# Substitutions in a minibinder against Pseudomonas chorismate mutase

The target was chorismate mutase from Pseudomonas: MHPFIPALLLSLGVSACTAASKPATPLDTLLDSVERRLALADGVALLKWDQNMPVQAVARERQILDRVAEAAADHHLEPRRATGFFADQIEASKLVQYALLNRWQLKQQAPDTPRLDLKTALRPQLDALQHQLLIDLQRFDRERPADCARALANAIVERARDPLHELALQRATGRLCEAL

The starting binder was: DIELSYEIFFLFRAFILSILEGIEKPIQKPPDYYKKNGKPGTKYVKLFLFLLDVLIGIDEFFRPLVRKDRK

The two are predicted to dock like this:
Amino acid sequence: MHPFIPALLLSLGVSACTAASKPATPLDTLLDSVERRLALADGVALLKWDQNMPVQAVARERQILDRVAEAAADHHLEPRRATGFFADQIEASKLVQYALLNRWQLKQQAPDTPRLDLKTALRPQLDALQHQLLIDLQRFDRERPADCARALANAIVERARDPLHELALQRATGRLCEAL
Amino acid sequence: DIELSYEIFFLFRAFILSILEGIEKPIQKPPDYYKKNGKPGTKYVKLFLFLLDVLIGIDEFFRPLVRKDRK
């Protein structure tokens, strides 16, 4: 094999193998933030398990969407675009929470992992990710791929970690490729 | 055929999303047993997990169709 074809990246002594990832596309950046928010669903589910709380929180969910609608203009987003996308984030998180809580109920046991505090750990991360998601969505909408559905399909398949995560990612991106 | 693979993926994605949105209404409509200790009844839990397993199986079916479209 002649190294000239890939040689420029190998000039740093195979460290290029670990740095061979392309620069993140706007879609990749957005999906990273979506997955970070989904990952918090595990911690939220553990708290709901401990406190016998329902997954659905209508008042809280409405407050989240109202704040997203109010913030949309600051991010150069139509309010309906921002709230539609964020409603998908909420439903994807609830899907994960229902799956975990229902599995734990059949086992009569949740994991004995350390719980994150709602006020000092989970909510600050959720609030930061709300802001970041609006930034990433606006950038994605501005730099949208020519074939959004195909780009999304490829990105989802590449990111699959486990079946529930992939299904949740499908739900979280349900309206992502709708016409603007 | 590359175009057919993506058409099949989009069809199944739309089907999965339609089912997920459809089950959200029953989940969001609290039956009386949801109010007891914040936990659903065992029959509902088993039905949900069955539907979840079906959806996971469908999603896993179309994932390889996209990957066969090698560049």

All structures and binding effects here were computed, not measured, and could be mistaken.

Mutant 1. The first substitution, p.Leu52Phe, changed a leucine in the binder's second helix that rested on the target's Ala99. It was predicted to hurt binding badly, so the starting design remained the running best. No reliable pose emerged, perhaps because the ring was too bulky for the space.

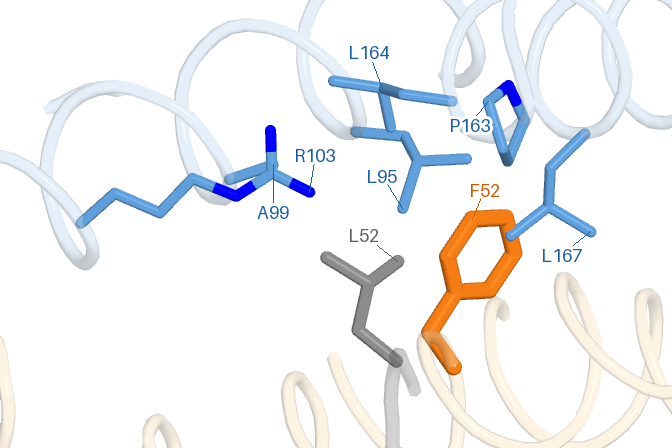
The binder's p.Leu52Phe near target Ala99 and Leu164, with the old side chain gray, the new one orange and target residues blue. Dashes in these pictures mark polar contacts in a single prediction; the discussion ignores those that don't recur across predictions.

Mutant 2. In the first helix, p.Tyr6Leu replaced a tyrosine that lay against target Arg150 and hydrogen-bonded to Asn154. When it was modeled, the complex was about as stable as before, and the change was not kept. The binder shifted, setting the leucine on target Ala153, so fresh packing may have offset the lost hydrogen bond.

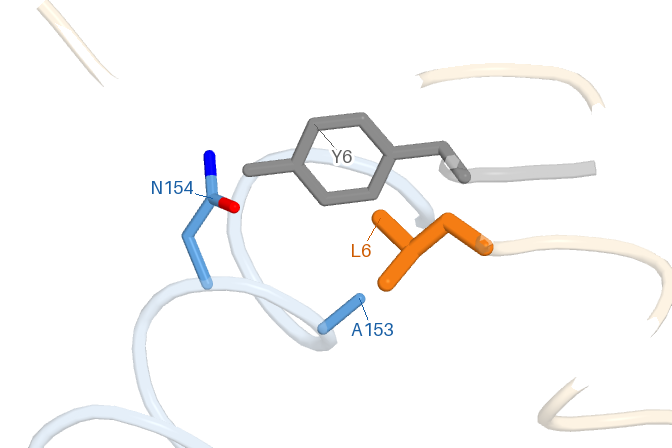
p.Tyr6Leu beside target Ala153 and Asn154.

Mutant 3. p.Phe48Ile replaced a second-helix ring that touched target Tyr98, Ala99 and Asn102. By the model's reckoning, this was a much weaker binder than the running best. It had no dependable pose, and a smaller, branched side chain probably could not cover the same surface.

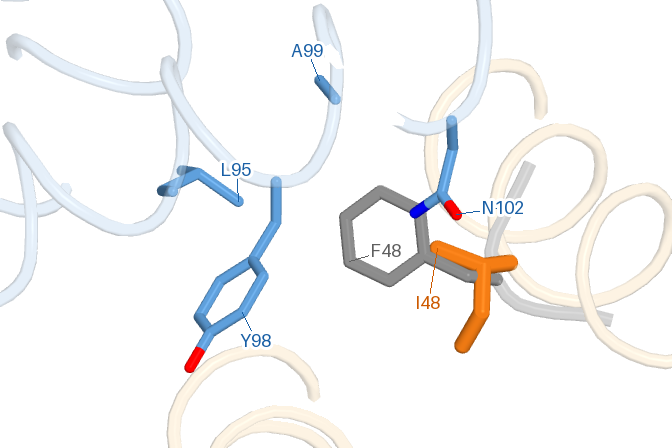
p.Phe48Ile with target Tyr98, Ala99 and Asn102.

Mutant 4. p.Ile56Val shortened a second-helix residue that sat on target Pro163. Set against the running best, the variant was a far weaker predicted binder. The model could not place it with confidence, suggesting that isoleucine's extra carbon mattered to the fit.

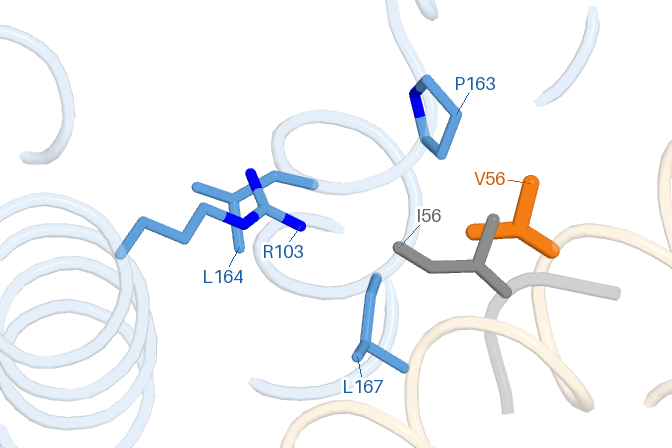
p.Ile56Val near target Pro163 and Leu167.

Mutant 5. This combined p.Phe9Met, p.Phe10Ser and p.Gly38Asn. In the first helix, Phe9 had touched target Ala153 and Phe10 target Ala149 and Arg150, while the loop's Gly38 grazed target Asn52. The trio was predicted to harm binding severely. No trustworthy pose formed; losing neighboring rings was a plausible cause, though no substitution was isolated.

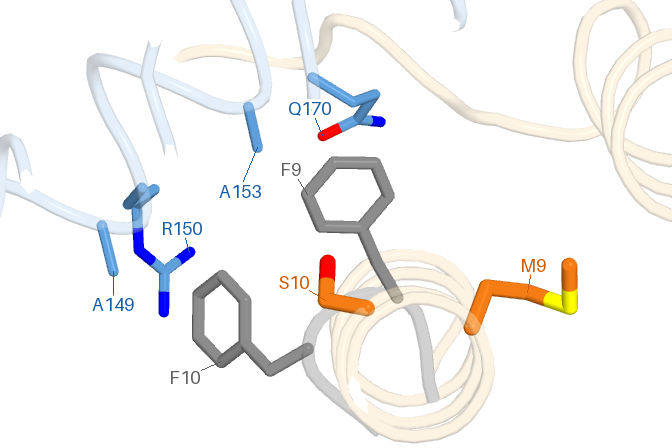
p.Phe10Ser and p.Phe9Met near target Ala149, Arg150 and Ala153.

Mutant 6. p.Val66Ile enlarged a residue late in the second helix, against target Ala153 and Val157. The modeled complex was essentially unaffected, and valine stayed. Isoleucine kept those contacts and also reached target Asn154, so there seemed to be spare room but little reward for filling it.

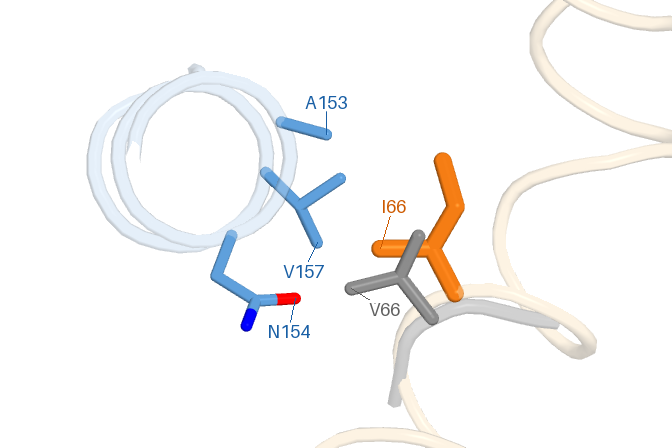
p.Val66Ile with target Ala153, Asn154 and Val157.

Mutant 7. p.Phe10Glu, p.Ile27Phe and p.Lys46Glu came together. Phe10 had covered target Ala149 and Arg150, the loop's Ile27 met target Tyr98, and the second helix's Lys46 met target Leu106. The model rated the variant far weaker than the running best and found no firm pose. Putting charge where a ring had packed may have contributed, but the effects could not be separated.

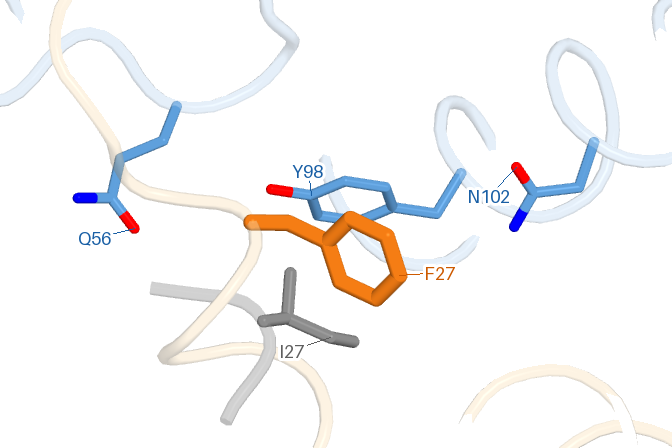
p.Ile27Phe near target Gln56, Tyr98 and Asn102.

Mutant 8. p.Tyr6Asp returned to the tyrosine lying along target Arg150 and Asn154. Compared with the running best, predicted binding was much poorer. Despite the nearby arginine, aspartate yielded no convincing pose. Since leucine had been tolerated, the position probably needed nonpolar bulk.

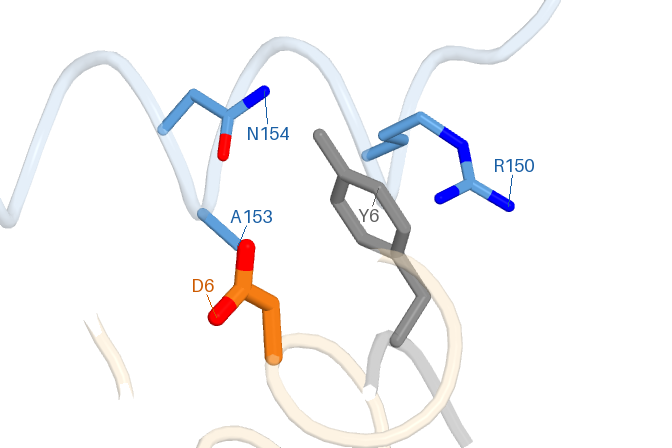
p.Tyr6Asp with target Arg150, Ala153 and Asn154.

Mutant 9. This joined p.Ile2Val in the first helix with p.Gln28Phe and p.Asp32Glu in the loop. Only Gln28 had held steady contacts, touching target Gln56 and hydrogen-bonding to Glu91. The set was predicted to help binding greatly and became the running best. Val2 just brushed target Arg150, while Phe28 and Glu32 made no lasting contact, so the contacts did not explain the gain.

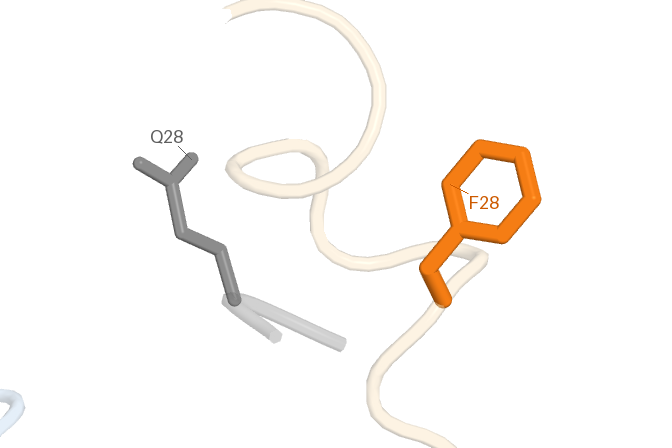
p.Gln28Phe, with no target residue close enough to draw.

Mutant 10. p.Tyr34Glu changed a loop residue with no steady hold on the target. When it was modeled, the complex was stabilized, and this became the running best. Glu34 now lay against target Gln56. The binder's Tyr33 also gained packing on target Tyr98 and a hydrogen bond to Asn102, and its Lys36 reached target Met53. The glutamate may have helped the whole loop settle.

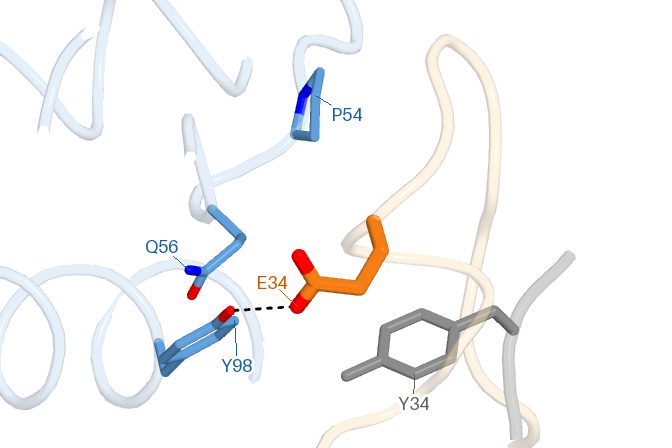
p.Tyr34Glu near target Pro54, Gln56 and Tyr98.

Mutant 11. p.Phe10Gly removed the side chain covering target Ala149 and Arg150. By the model's estimate, the variant bound far more weakly than the running best. No credible pose remained. Glycine offers no side-chain packing and tends to loosen helices, and either could have been responsible.

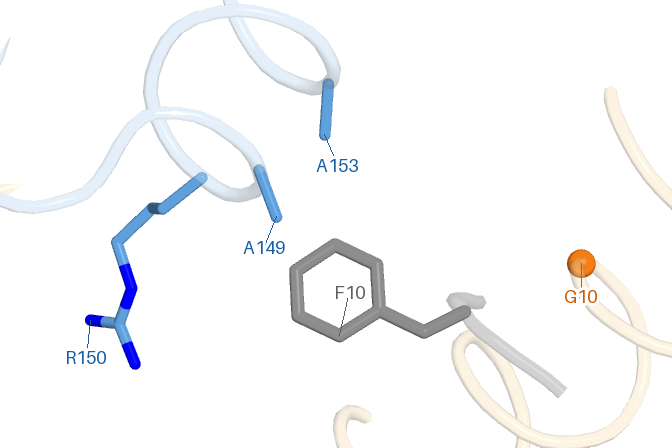
p.Phe10Gly with target Ala149, Arg150 and Ala153.

Mutant 12. This combined p.Leu17Phe, p.Ile27Met and p.Asp59Asn. The first helix's Leu17 had touched target Arg171 and Gly174, and Ile27 by now had no steady contact. The second helix's Asp59 hydrogen-bonded to target Gln170, close to the like-charged Glu166. Against the running best, this was a much weaker predicted binder. Asn59 hydrogen-bonded to both those residues, Phe17 spread across target Leu95, Leu167, Gln170 and Arg171, and Met27 stayed free. However, the binder's Tyr6 and Phe9 lost target Asn154 and Ala153, respectively, so local gains may have cost fit farther along the helix.

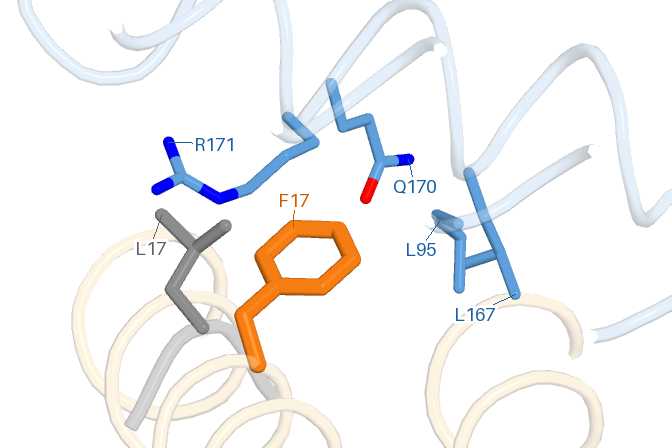
p.Leu17Phe among target Leu95, Leu167, Gln170 and Arg171.

Mutant 13. p.Glu24Gln was paired with p.Ile27Met and p.Leu52Phe. The first helix's Glu24 had formed a salt bridge with target Arg171 beside Glu91, Ile27 lacked a steady partner, and Leu52 touched target Ala99 and Leu164. The combination was predicted to hurt binding badly. It gave no reliable pose, as had happened with p.Leu52Phe alone.

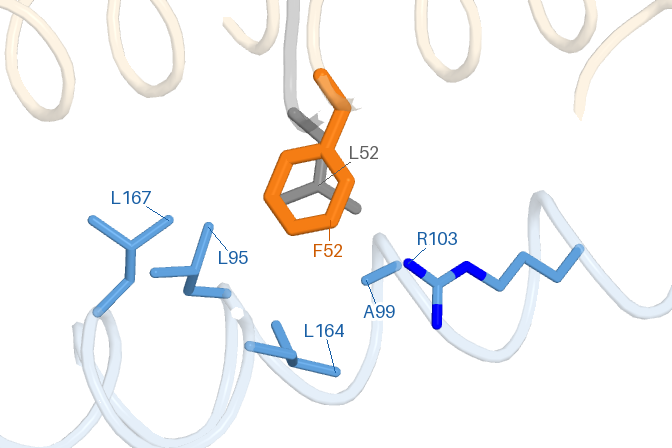
p.Leu52Phe near target Ala99, Leu164 and Leu167.

Mutant 14. Here p.Glu24Gln came with p.Asn37Pro and p.Ile56Val. Glu24 had paired with target Arg171, the loop's Asn37 shared a backbone hydrogen bond with target Asn52, and Ile56 touched target Pro163 and Leu167. In the model, the complex was strongly destabilized, with no settled pose. Proline cannot donate a backbone hydrogen bond, though Val56 alone might have accounted for the result.

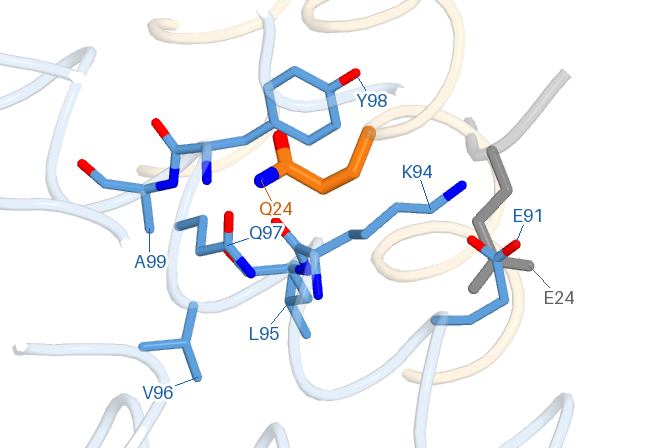
p.Glu24Gln near target Glu91, Lys94, Leu95 and Tyr98.

Mutant 15. This grouped p.Phe9Leu, p.Lys39Glu and p.Ile56Val. Phe9 had rested on target Ala153 and Val157, the loop's Lys39 skimmed target Gln105, and Ile56 met target Pro163 and Leu167. The model judged it a far weaker binder than the running best. Like the earlier Val56 variants, it could not be placed reliably, so it revealed little about the other two substitutions.

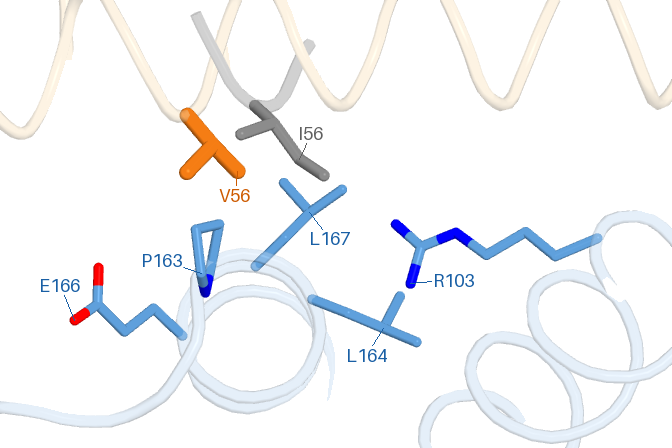
p.Ile56Val with target Pro163, Glu166 and Leu167.

Mutant 16. p.Glu24Gln, on its own, neutralized the residue that sat between attraction to target Arg171 and repulsion from Glu91. Beside the running best, its predicted binding was much weaker. Gln24 rested on target Tyr98 instead, and the salt bridge was gone. That bridge was apparently worth more than relief from the like charge.

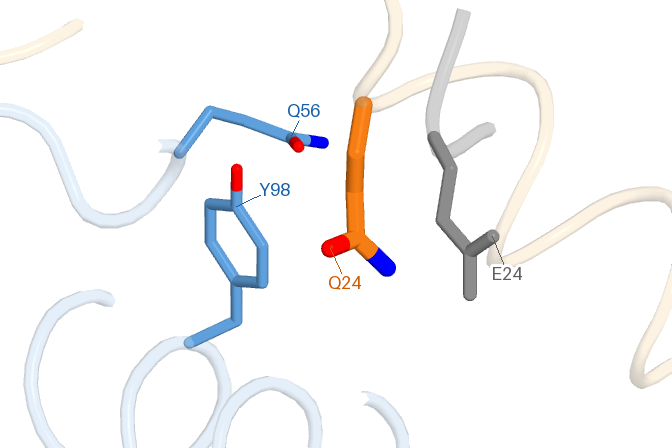
p.Glu24Gln near target Gln56 and Tyr98.

Mutant 17. This combined p.Glu21Thr, p.Lys29Tyr and p.Tyr33Val. The first helix's Glu21 had only grazed target Arg171. In the loop, Lys29 hydrogen-bonded to target Gln56 near the like-charged Lys94, and Tyr33 engaged target Tyr98 and Asn102. The set was predicted to damage binding heavily. Thr21 hydrogen-bonded to target Arg171 and Tyr29 to target Glu91, but Val33 held nothing steadily. The binder shifted and its Glu3 and Tyr6 lost target Arg150, losses that may have outweighed the new bonds.

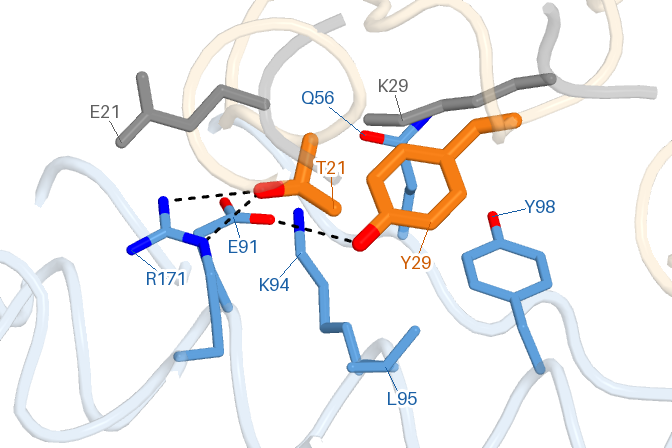
p.Lys29Tyr and p.Glu21Thr with target Gln56, Glu91, Lys94 and Arg171.

Mutant 18. This brought together p.Tyr6Leu, p.Glu34Tyr and p.Arg63Lys. Tyr6 had lain along target Arg150, Ala153 and Asn154, and Glu34 against target Gln56. The second helix's Arg63 formed a salt bridge with target Glu166 and hydrogen-bonded to the backbone of Ile156, Val157 and Arg159. The modeled complex was greatly destabilized. The pose moved, Leu6 and Tyr34 had no lasting contacts, and Lys63 kept only the salt bridge. Lysine probably could not reproduce arginine's spread of hydrogen bonds, but undoing mutant 10 may also have contributed.

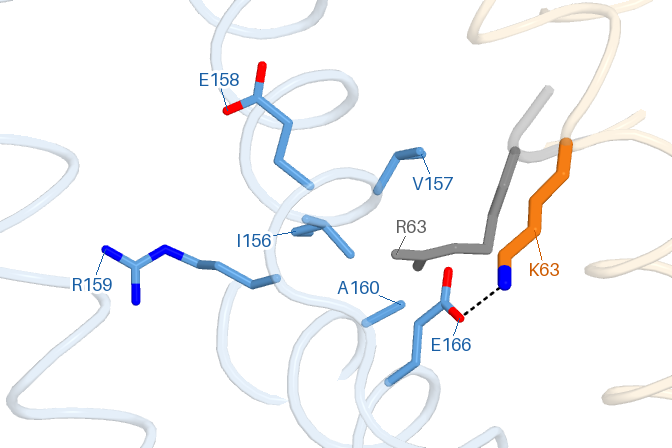
p.Arg63Lys near target Ile156, Val157, Arg159 and Glu166.

The best design overall was mutant 10, carrying p.Ile2Val, p.Gln28Phe, p.Asp32Glu and p.Tyr34Glu. It had a confidently modeled interface and was predicted to bind far better than the starting design.

Its sequence was: DVELSYEIFFLFRAFILSILEGIEKPIFKPPEYEKKNGKPGTKYVKLFLFLLDVLIGIDEFFRPLVRKDRK

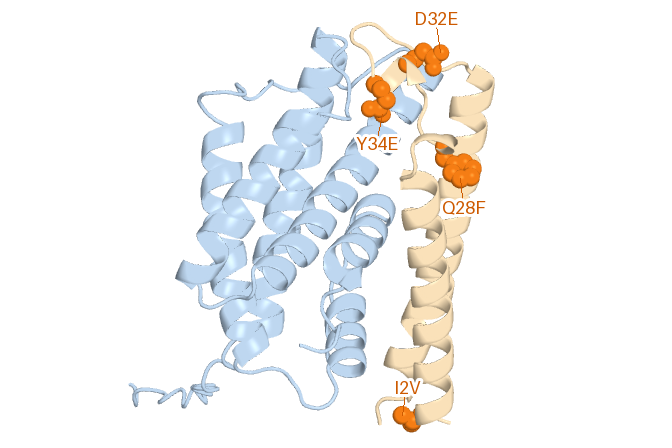
The final complex, with the target pale blue, the binder pale orange and the side chains changed from the start as orange spheres.

For this target, the predictions favored closely fitted nonpolar side chains on both binder helices: Phe10 on target Ala149 and Arg150, Phe48 on target Tyr98 and Ala99, Leu52 on target Ala99 and Leu164, and Ile56 on target Pro163 and Leu167. Binder position 6 accepted tyrosine or, in the starting design, leucine, and position 66 accepted valine or isoleucine.

Among polar residues, they favored the binder's Glu24 opposite target Arg171. Its Arg13 hydrogen-bonded to target Gln170 and Thr173, and its Arg63 held target Glu166 and nearby backbone, although neither arginine was tested alone. The gains came from designs with altered loops, and only Glu34, beside target Gln56, earned individual credit. The predictions argued against shrinking binder positions 10, 48 or 56, putting a ring at 52 or aspartate at 6, and removing the charge at 24.